# Designing a minibinder against an HPt domain from Erysipelotrichales

Our target was an HPt domain-containing protein from Erysipelotrichales, and the sequence used may be just one domain of it. The site was a mostly helical surface with a few loop residues, mixing hydrophobic, polar and positively charged side chains.

Target sequence: MMNVKECYEMFGGNYEEIMRLLMTEARVIKYLLKFRKDTCMQELTKALKEERYEDAFRYAHTLKGVSTNLMMERLVVSSCELTEALRHNETDVEDLYNNVKEDYDLIIEAIRCLEEE

Starting binder, 65 residues: MDYKKFFEVAKKLPVDSSLYSRLVSIAENEGFSREEREELLEIAERLPLDNPYLIEFLKLVQSPV

Co-folded model of the target and the binder:
Amino acid sequence: MMNVKECYEMFGGNYEEIMRLLMTEARVIKYLLKFRKDTCMQELTKALKEERYEDAFRYAHTLKGVSTNLMMERLVVSSCELTEALRHNETDVEDLYNNVKEDYDLIIEAIRCLEEE
Amino acid sequence: MDYKKFFEVAKKLPVDSSLYSRLVSIAENEGFSREEREELLEIAERLPLDNPYLIEFLKLVQSPV
């Protein structure tokens, strides 16, 4: 059984800060479930596959904003690195994307474990 | 709480005119009741997750009067 603190530790987030901001674990869970329903990561993946780099930049920037607001510190770093590469028109970004996907997948897995409670 | 800053942040939120009027009404009372604070927190839950004012709004809602 995984609680909210263990979820944040698993995906490299700042549990203390998100609790200070949202006050209750119930509210943190609501935001995490909203994160899981968000399509930004899927749109980022699709944009990169289709070589739509302006769209990819916007999705990466959105993901950075979401992760920042939810104290997902690992994802903040990886999405920021991808965002900056795309801002500077770099297109050889597969390694940066893989870092984002790894951090994102940790969050999704943590949320899945939380829900199975 | 800094009500001037609250209004400045509230103007930047993607809320309809009805909801904005409610935010203004709550802020004009000077001091949020527990029920009003919860209402503001529920409004925050409906904002886009990437909104750049989300954290600032939440901090203002929870700060002392």
């Amino acid at each position: 059984m995984m609680n909210v603190k263990e979820c944040y530790e698993m995906f490299g987030g700042n549990y203390e800060e998100i609790m200070r901001l949202l006050m209750t674990e119930a509210r943190v869970i609501k935001y995490l479930l909203k994160f899981r329903k968000d399509t930004c990561m899927q749109e980022l993946t699709k944009a990169l596959k289709e070589e739509r780099y302006e769209d990819a930049f916007r999705y990466a920037h959105t993901l950075k904003g979401v992760s920042t607001n939810l104290m997902m510190e690992r994802l903040v770093v990886s999405s920021c690195e991808l965002t900056e590469a795309l801002r500077h028109n770099e297109t050889d970004v597969e390694d940066l994307y893989n870092n984002v996907k790894e951090d994102y997948d940790l969050i999704i897995e943590a949320i899945r474990c939380l829900e199975e409670e | 709480m800094d009500y001037k800053k609250f209004f400045e942040v509230a103007k930047k939120l993607p809320v309809d005119s009805s909801l904005y009027s409610r935010l203004v009404s709550i802020a004009e009372n000077e001091g949020f009741s527990r029920e009003e604070r919860e209402e503001l927190l529920e409004i925050a839950e409906r904002l886009p997750l990437d909104n750049p004012y989300l954290i600032e709004f939440l901090k203002l809602v929870q700060s002392p009067v």

The binder met this site with its third helix, its fourth helix and the loop between them. Nothing was measured in a laboratory: every structure and every outcome was computed. A script chose the substitutions and applied them to the best design so far, which we will call the parent sequence.

## K5R

We began with K5R, which was favored by the calculation. Binder Lys5 sat in helix 1 with no lasting contact to the target, and arginine made none either. The swap preserved the positive charge, and the contacts did not explain the gain. This variant became the parent sequence.

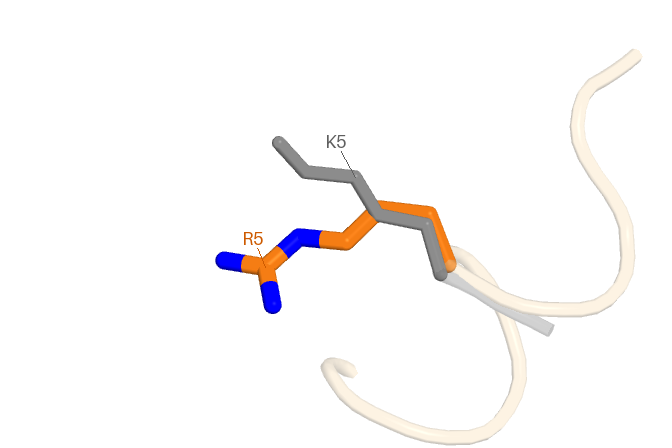
K5R, with no target residue near enough to draw; close-ups show the old side chain in gray, the new one in orange and target residues in blue. In every panel, a dashed line is a polar contact in that particular model; only those that persist from model to model count as bonds in the text.

## L47F

L47F was predicted to be damaging. Binder Leu47, in the loop after helix 3, had made a backbone hydrogen bond to target Lys34, a residue that phenylalanine only grazed. Binder Asp50 also lost touch with target Val66, and binder Ile55 with target Leu21. The bulkier ring may have shifted the loop, and we kept leucine.

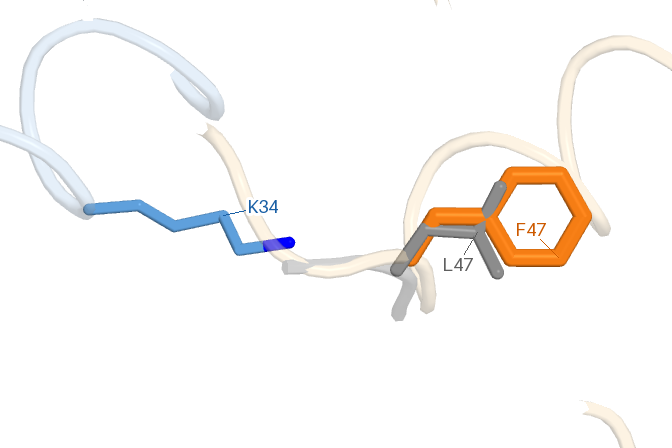
L47F beside target Lys34.

## L49Y

L49Y was predicted to be tolerated, with essentially no change. In the same loop, binder Leu49 nestled among target Tyr31, Lys34, Phe35 and Val66, with a backbone hydrogen bond to Asn69. Tyrosine retained all of that, reached target Leu70 and hydrogen-bonded to target Asp38.

Elsewhere, helix 3 gained some packing, but backbone hydrogen bonds from binder Glu45 and Leu47 disappeared. The pocket apparently had room for a ring, with gains and losses perhaps cancelling. The parent sequence stayed as it was.

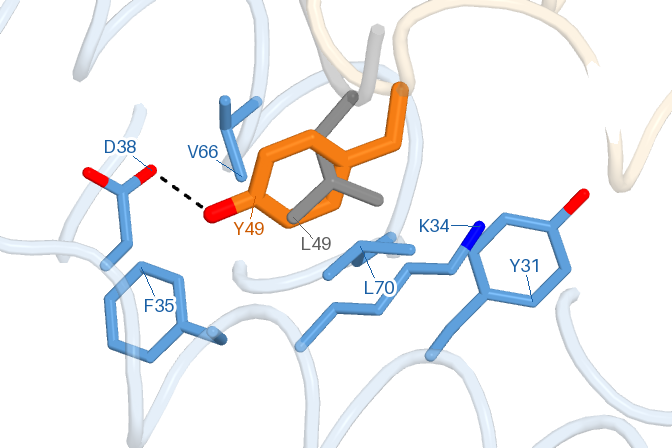
L49Y among target Tyr31, Lys34, Phe35, Asp38, Val66 and Leu70.

## E38Y and E45V

E38Y with E45V was strongly disfavored by the calculation. On helix 3, binder Glu38 had formed a salt bridge with target Arg27, while binder Glu45 bridged to both Arg27 and Lys30. Tyrosine and valine still lay against this region, but neither could pair with a positive charge. A new salt bridge from binder Glu42 to target Lys30 did not rescue the variant. Lost charge pairing was the likely cost, though we could not divide it between the substitutions.

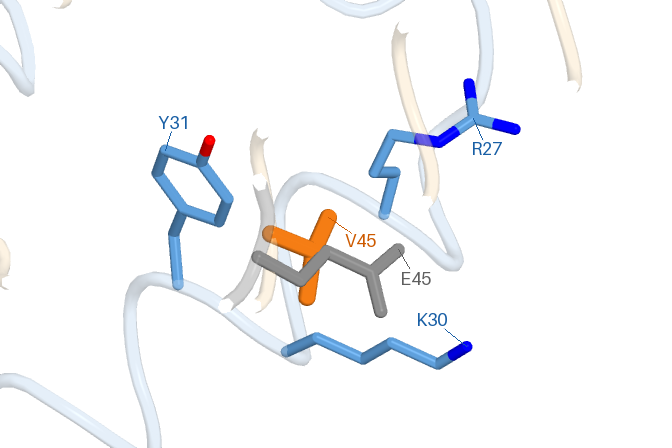
E45V near target Arg27, Lys30 and Tyr31.

## E45N

With E45N alone, computed binding went down. Asparagine kept the backbone hydrogen bonds to target Tyr31 and Lys34 and rested against Lys30 and Tyr31, but the salt bridges were gone. That suggested polarity was not enough here: the position seemed to need glutamate's charge, and perhaps its reach. We kept Glu45.

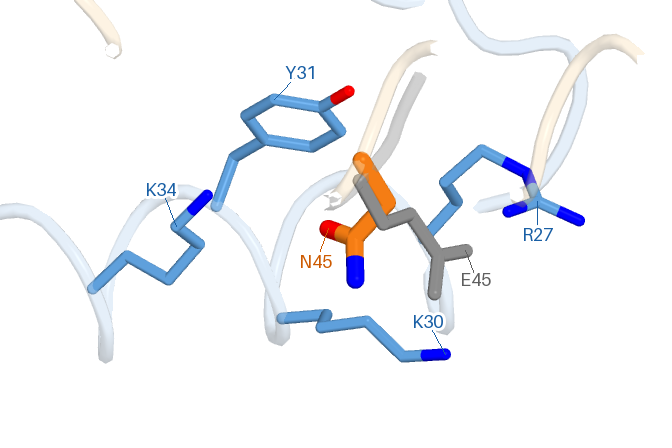
E45N with target Arg27, Lys30, Tyr31 and Lys34.

## L47E and K59R

The variant carrying L47E and K59R was expected to be a much weaker binder. Glutamate at loop position 47 preserved the backbone bond to target Lys34. On helix 4, binder Lys59 had only brushed target Leu21, whereas arginine formed a salt bridge with target Glu17. Binder Asp50 lost contact with target Val66, but the contacts hardly accounted for so large a drop. A new salt bridge was no guarantee of a better prediction, and both substitutions were discarded.

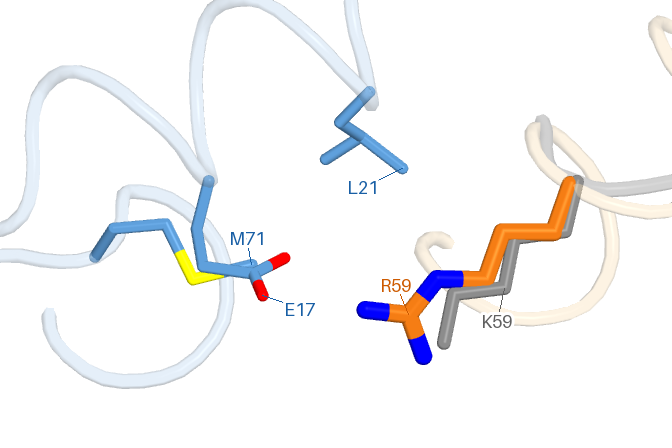
K59R near target Glu17, Leu21 and Met71.

## I55L and L58F

Together, I55L and L58F on helix 4 were predicted to be advantageous. Binder Ile55 had touched target Leu21 and Asn69; leucine touched Asn69 and Met71 instead. Binder Leu58 had rested on target Leu21, and phenylalanine extended across Leu21, Leu22 and Tyr31.

Meanwhile, binder Arg34, Arg37 and Glu38 closed around target Met23, although Asp50 lost some packing and Glu45 lost its backbone bond to target Tyr31. Fuller coverage of the hydrophobic surface plausibly explained the gain, but neither substitution was tested alone. Both entered the parent sequence.

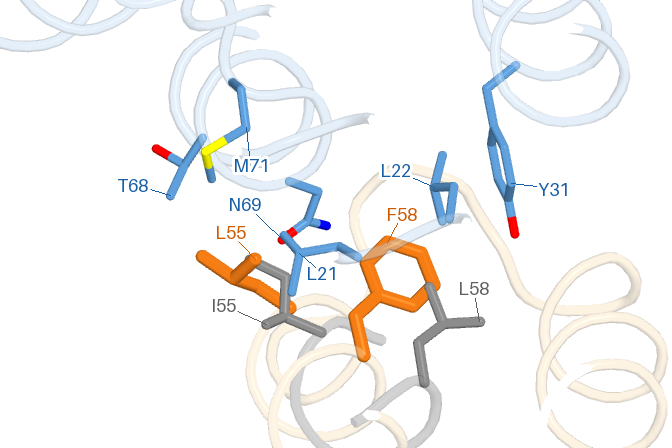
I55L and L58F with target Leu21, Leu22, Tyr31, Thr68, Asn69 and Met71.

## R34L and E45Q

Computed binding fell with R34L and E45Q, both on helix 3. Binder Arg34 had leaned on target Met23, which the shorter leucine scarcely reached. Glutamine at 45 hydrogen-bonded to target Arg27 in place of glutamate's salt bridges, and binder Glu42 took up a salt bridge to that arginine. Since glutamine has nearly glutamate's shape, the result fitted a need for charge, though R34L may have contributed. Neither was kept.

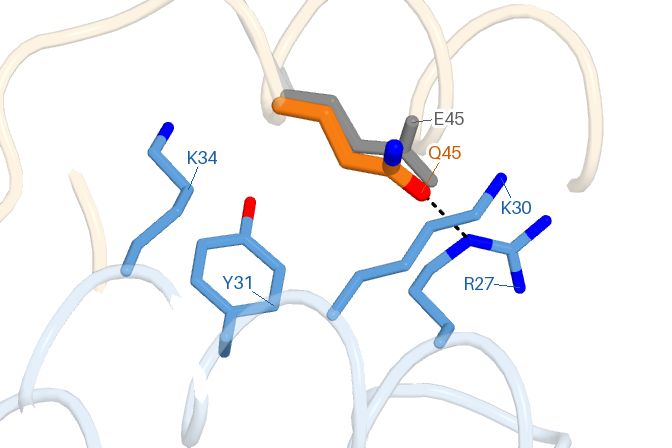
E45Q with target Arg27, Lys30, Tyr31 and Lys34.

## R37S

R37S was disfavored by the calculation. Binder Arg37, on helix 3, lay against target Met23, and so did serine, so the contacts offered no clear explanation. Serine is much smaller, uncharged and less inclined to form a helix, any of which might have mattered. Arginine stayed.

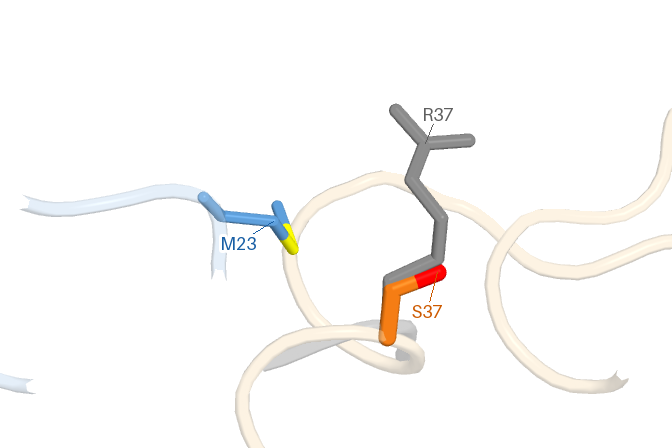
R37S beside target Met23.

## R37Y, L41F and E42I

The combination of R37Y, L41F and E42I was predicted to be severely damaging. Along helix 3, tyrosine at 37 still met target Met23, and phenylalanine at 41 met target Leu22, Met23 and Arg27, as leucine had. Binder Glu42 had been at the edge of target Arg27; isoleucine made no stable contact.

Despite some new packing elsewhere, binder Arg34 and Glu38 came away from target Met23. The larger rings may have crowded that region, but no single substitution could be blamed, and all were dropped.

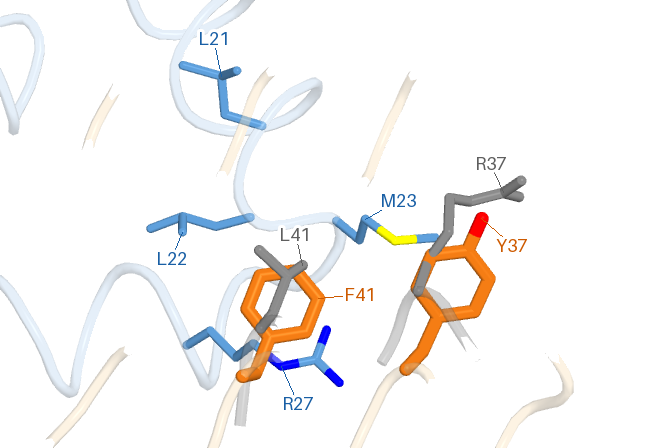
L41F and R37Y with target Leu21, Leu22, Met23 and Arg27.

## L49P, F58L and Q62N

For L49P, F58L and Q62N together, computed binding dropped sharply. Proline in the loop kept target Val66 and the backbone bond to Asn69, but gave up Tyr31, Lys34 and Phe35. On helix 4, leucine at 58 no longer reached target Tyr31. Asparagine at 62 kept glutamine's hydrogen bond to the backbone of target Leu21 while losing its packing there.

Each side chain had become smaller, and helix 3 also loosened around target Leu22 and Met23. The accumulated loss of packing probably explained the result, and the parent sequence stood.

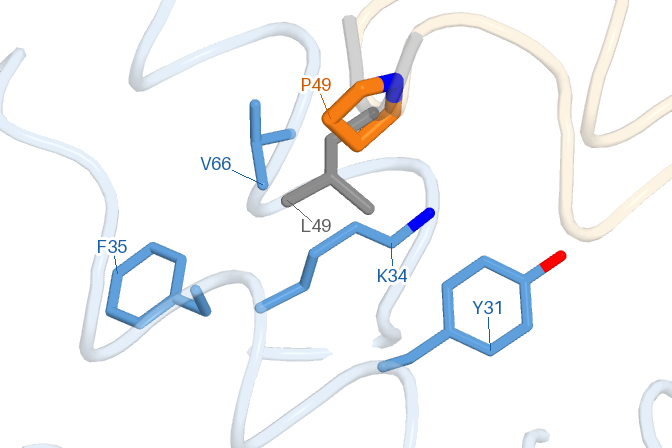
L49P near target Tyr31, Lys34, Phe35 and Val66.

## E38I and L49N

E38I with L49N was heavily disfavored. Isoleucine at binder position 38 stayed against target Met23 but forfeited the salt bridge to Arg27. Asparagine at 49 hydrogen-bonded to target Lys34 and kept Tyr31 and Val66, yet lost Phe35. A small amide is a poor filler for a largely hydrophobic pocket, so either substitution could have been costly. We carried neither forward.

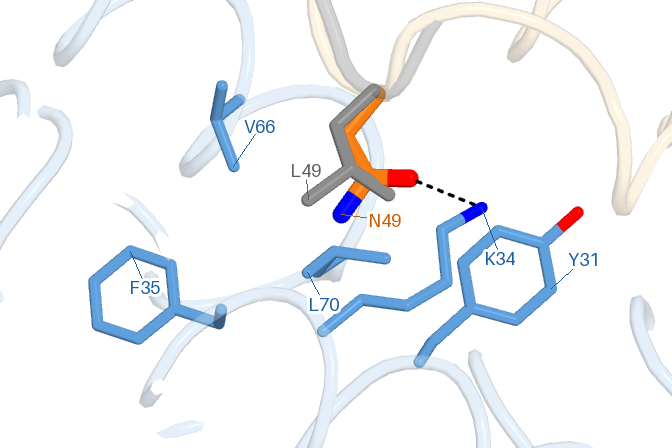
L49N with target Tyr31, Lys34, Phe35, Val66 and Leu70.

## R34I, A44Y and K59A

R34I, A44Y and K59A gave a variant expected to be a far weaker binder. In the parent sequence, binder Arg34 touched target Met23, Ala44 on helix 3 made a backbone hydrogen bond to target Tyr31, and Lys59 skimmed target Leu21. The variant could not be placed reliably on the target, so its contacts were unknown. Tyrosine might have been too large for alanine's place, but that remained a guess. The variant was set aside.

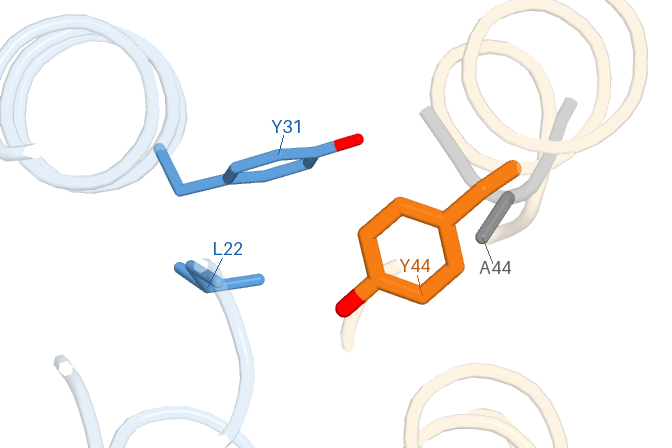
A44Y near target Leu22 and Tyr31.

## E38D and Q62M

E38D with Q62M lowered computed binding. Aspartate at binder position 38 preserved the salt bridge to target Arg27 but, being shorter, no longer touched Met23. Methionine at 62 kept the packing against target Leu21 and Met23 while losing the hydrogen bond to the Leu21 backbone. Each replacement did only part of the original's job, which may explain the decline. Both originals stayed.

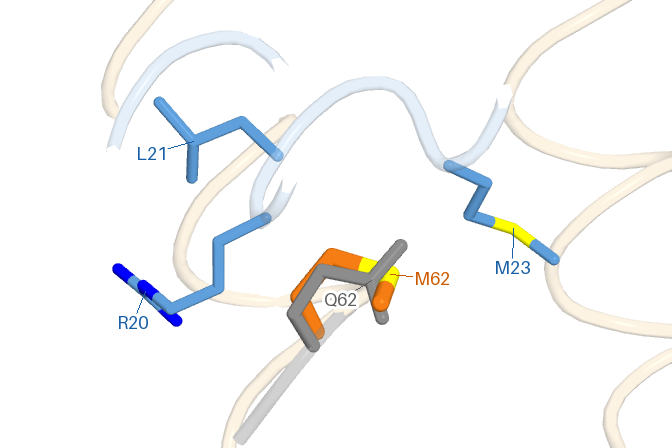
Q62M with target Arg20, Leu21 and Met23.

## E45R

The charge reversal E45R was predicted to be damaging. It removed the salt bridges from binder position 45 and put a positive charge close to target Lys30. Binder Glu42 paired with target Arg27, evidently without making up the difference. Like the other replacements here, this pointed to a preference for negative charge, and Glu45 remained.

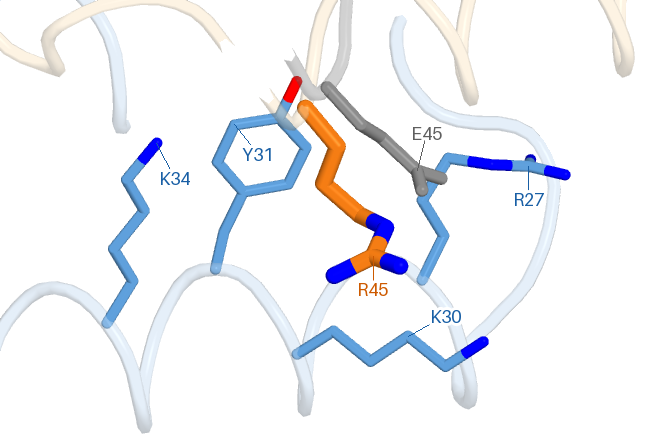
E45R with target Arg27, Lys30, Tyr31 and Lys34.

## E38Y and N51A

The calculation disfavored E38Y with N51A. Tyrosine at binder position 38 lay against target Met23 and Thr24, without glutamate's salt bridge to Arg27. In the loop, binder Asn51 had made a backbone hydrogen bond to target Asn69, while alanine was only marginally in contact. Either lost polar interaction could have mattered, and the parent sequence was unchanged.

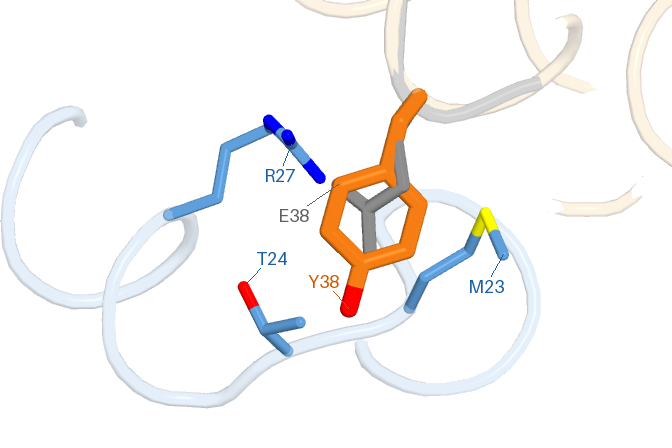
E38Y with target Met23, Thr24 and Arg27.

## K12E, L19S and E30R

With K12E, L19S and E30R, computed binding went up. These binder positions lay in helix 1, helix 2 and a loop, respectively, and none held a persistent contact with the target before or after. Net charge was unchanged too. An effect on the binder's own fold was possible, but the contacts gave no answer. All three joined the parent sequence.

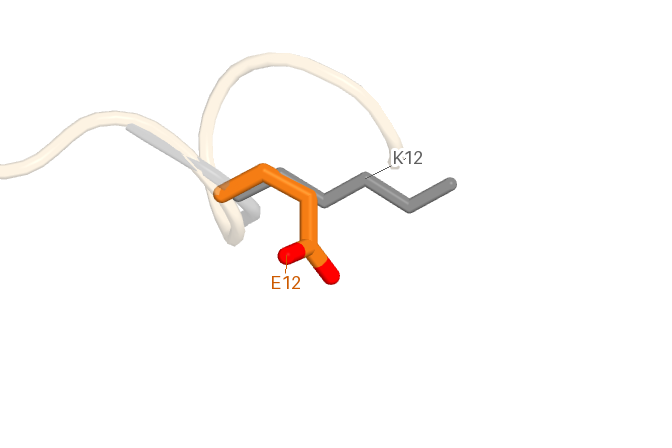
K12E, with no target residue near enough to draw.

## R34Y, L41F and A44G

The helix 3 variant R34Y, L41F and A44G was expected to be a weaker binder. Tyrosine at 34 lost arginine's contact with target Met23. Phenylalanine at 41 kept leucine's neighbors, and glycine at 44 kept the backbone bond to target Tyr31. However, binder Glu38 left target Met23, and Glu45 lost its salt bridge to target Arg27 while regaining a backbone bond to Tyr31. Added bulk or glycine's flexibility may have unsettled the helix. We kept none of them.

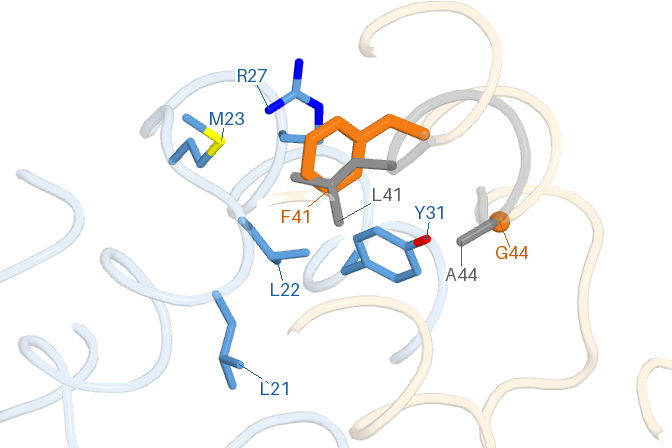
L41F and A44G with target Leu21, Leu22, Met23, Arg27 and Tyr31.

## The resulting design

The best design carried K5R, K12E, L19S, E30R, I55L and L58F. It was expected to be a much stronger binder than the starting sequence, and its interface was predicted with confidence.

Final sequence: MDYKRFFEVAKELPVDSSSYSRLVSIAENRGFSREEREELLEIAERLPLDNPYLLEFFKLVQSPV

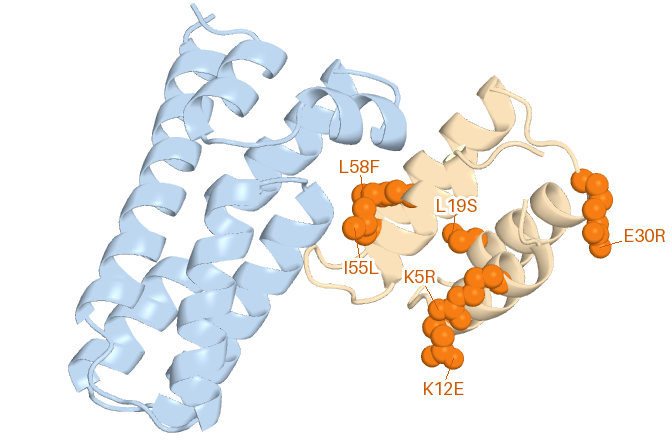
The final complex, with the target in pale blue, the binder in pale orange and side chains that differ from the start as orange spheres.

## What this target wants

The predictions favored acidic side chains facing target Arg27 and Lys30. The evidence was clearest for binder Glu45, where neutral and positive replacements both fared worse. Binder Glu38, changed only in combinations, seemed to offer both charge for Arg27 and enough length to reach Met23.

They also favored well-fitted hydrophobic packing. Binder position 49 took leucine or tyrosine in the pocket formed by target Tyr31, Lys34, Phe35 and Val66. Binder Leu55 and Phe58 were favored as a pair, together covering target Leu21, Leu22, Tyr31, Asn69 and Met71. Around target Met23, the best design retained binder Arg34, Arg37, Leu41 and Gln62, the last also bonding to the backbone of target Leu21. Backbone hydrogen bonds from binder positions 44, 45, 47, 49 and 51 tied the helix end and loop to target Tyr31, Lys34 and Asn69.

On these predictions, a designer should avoid removing the negative charge at binder position 45, replacing Leu47 with phenylalanine or shortening Arg37 to serine. More tentatively, since they came only in combinations, proline or asparagine at 49 and aromatic rings along the contact face of helix 3 were also disfavored. Positions away from the interface were worth varying, although the contacts could not say why.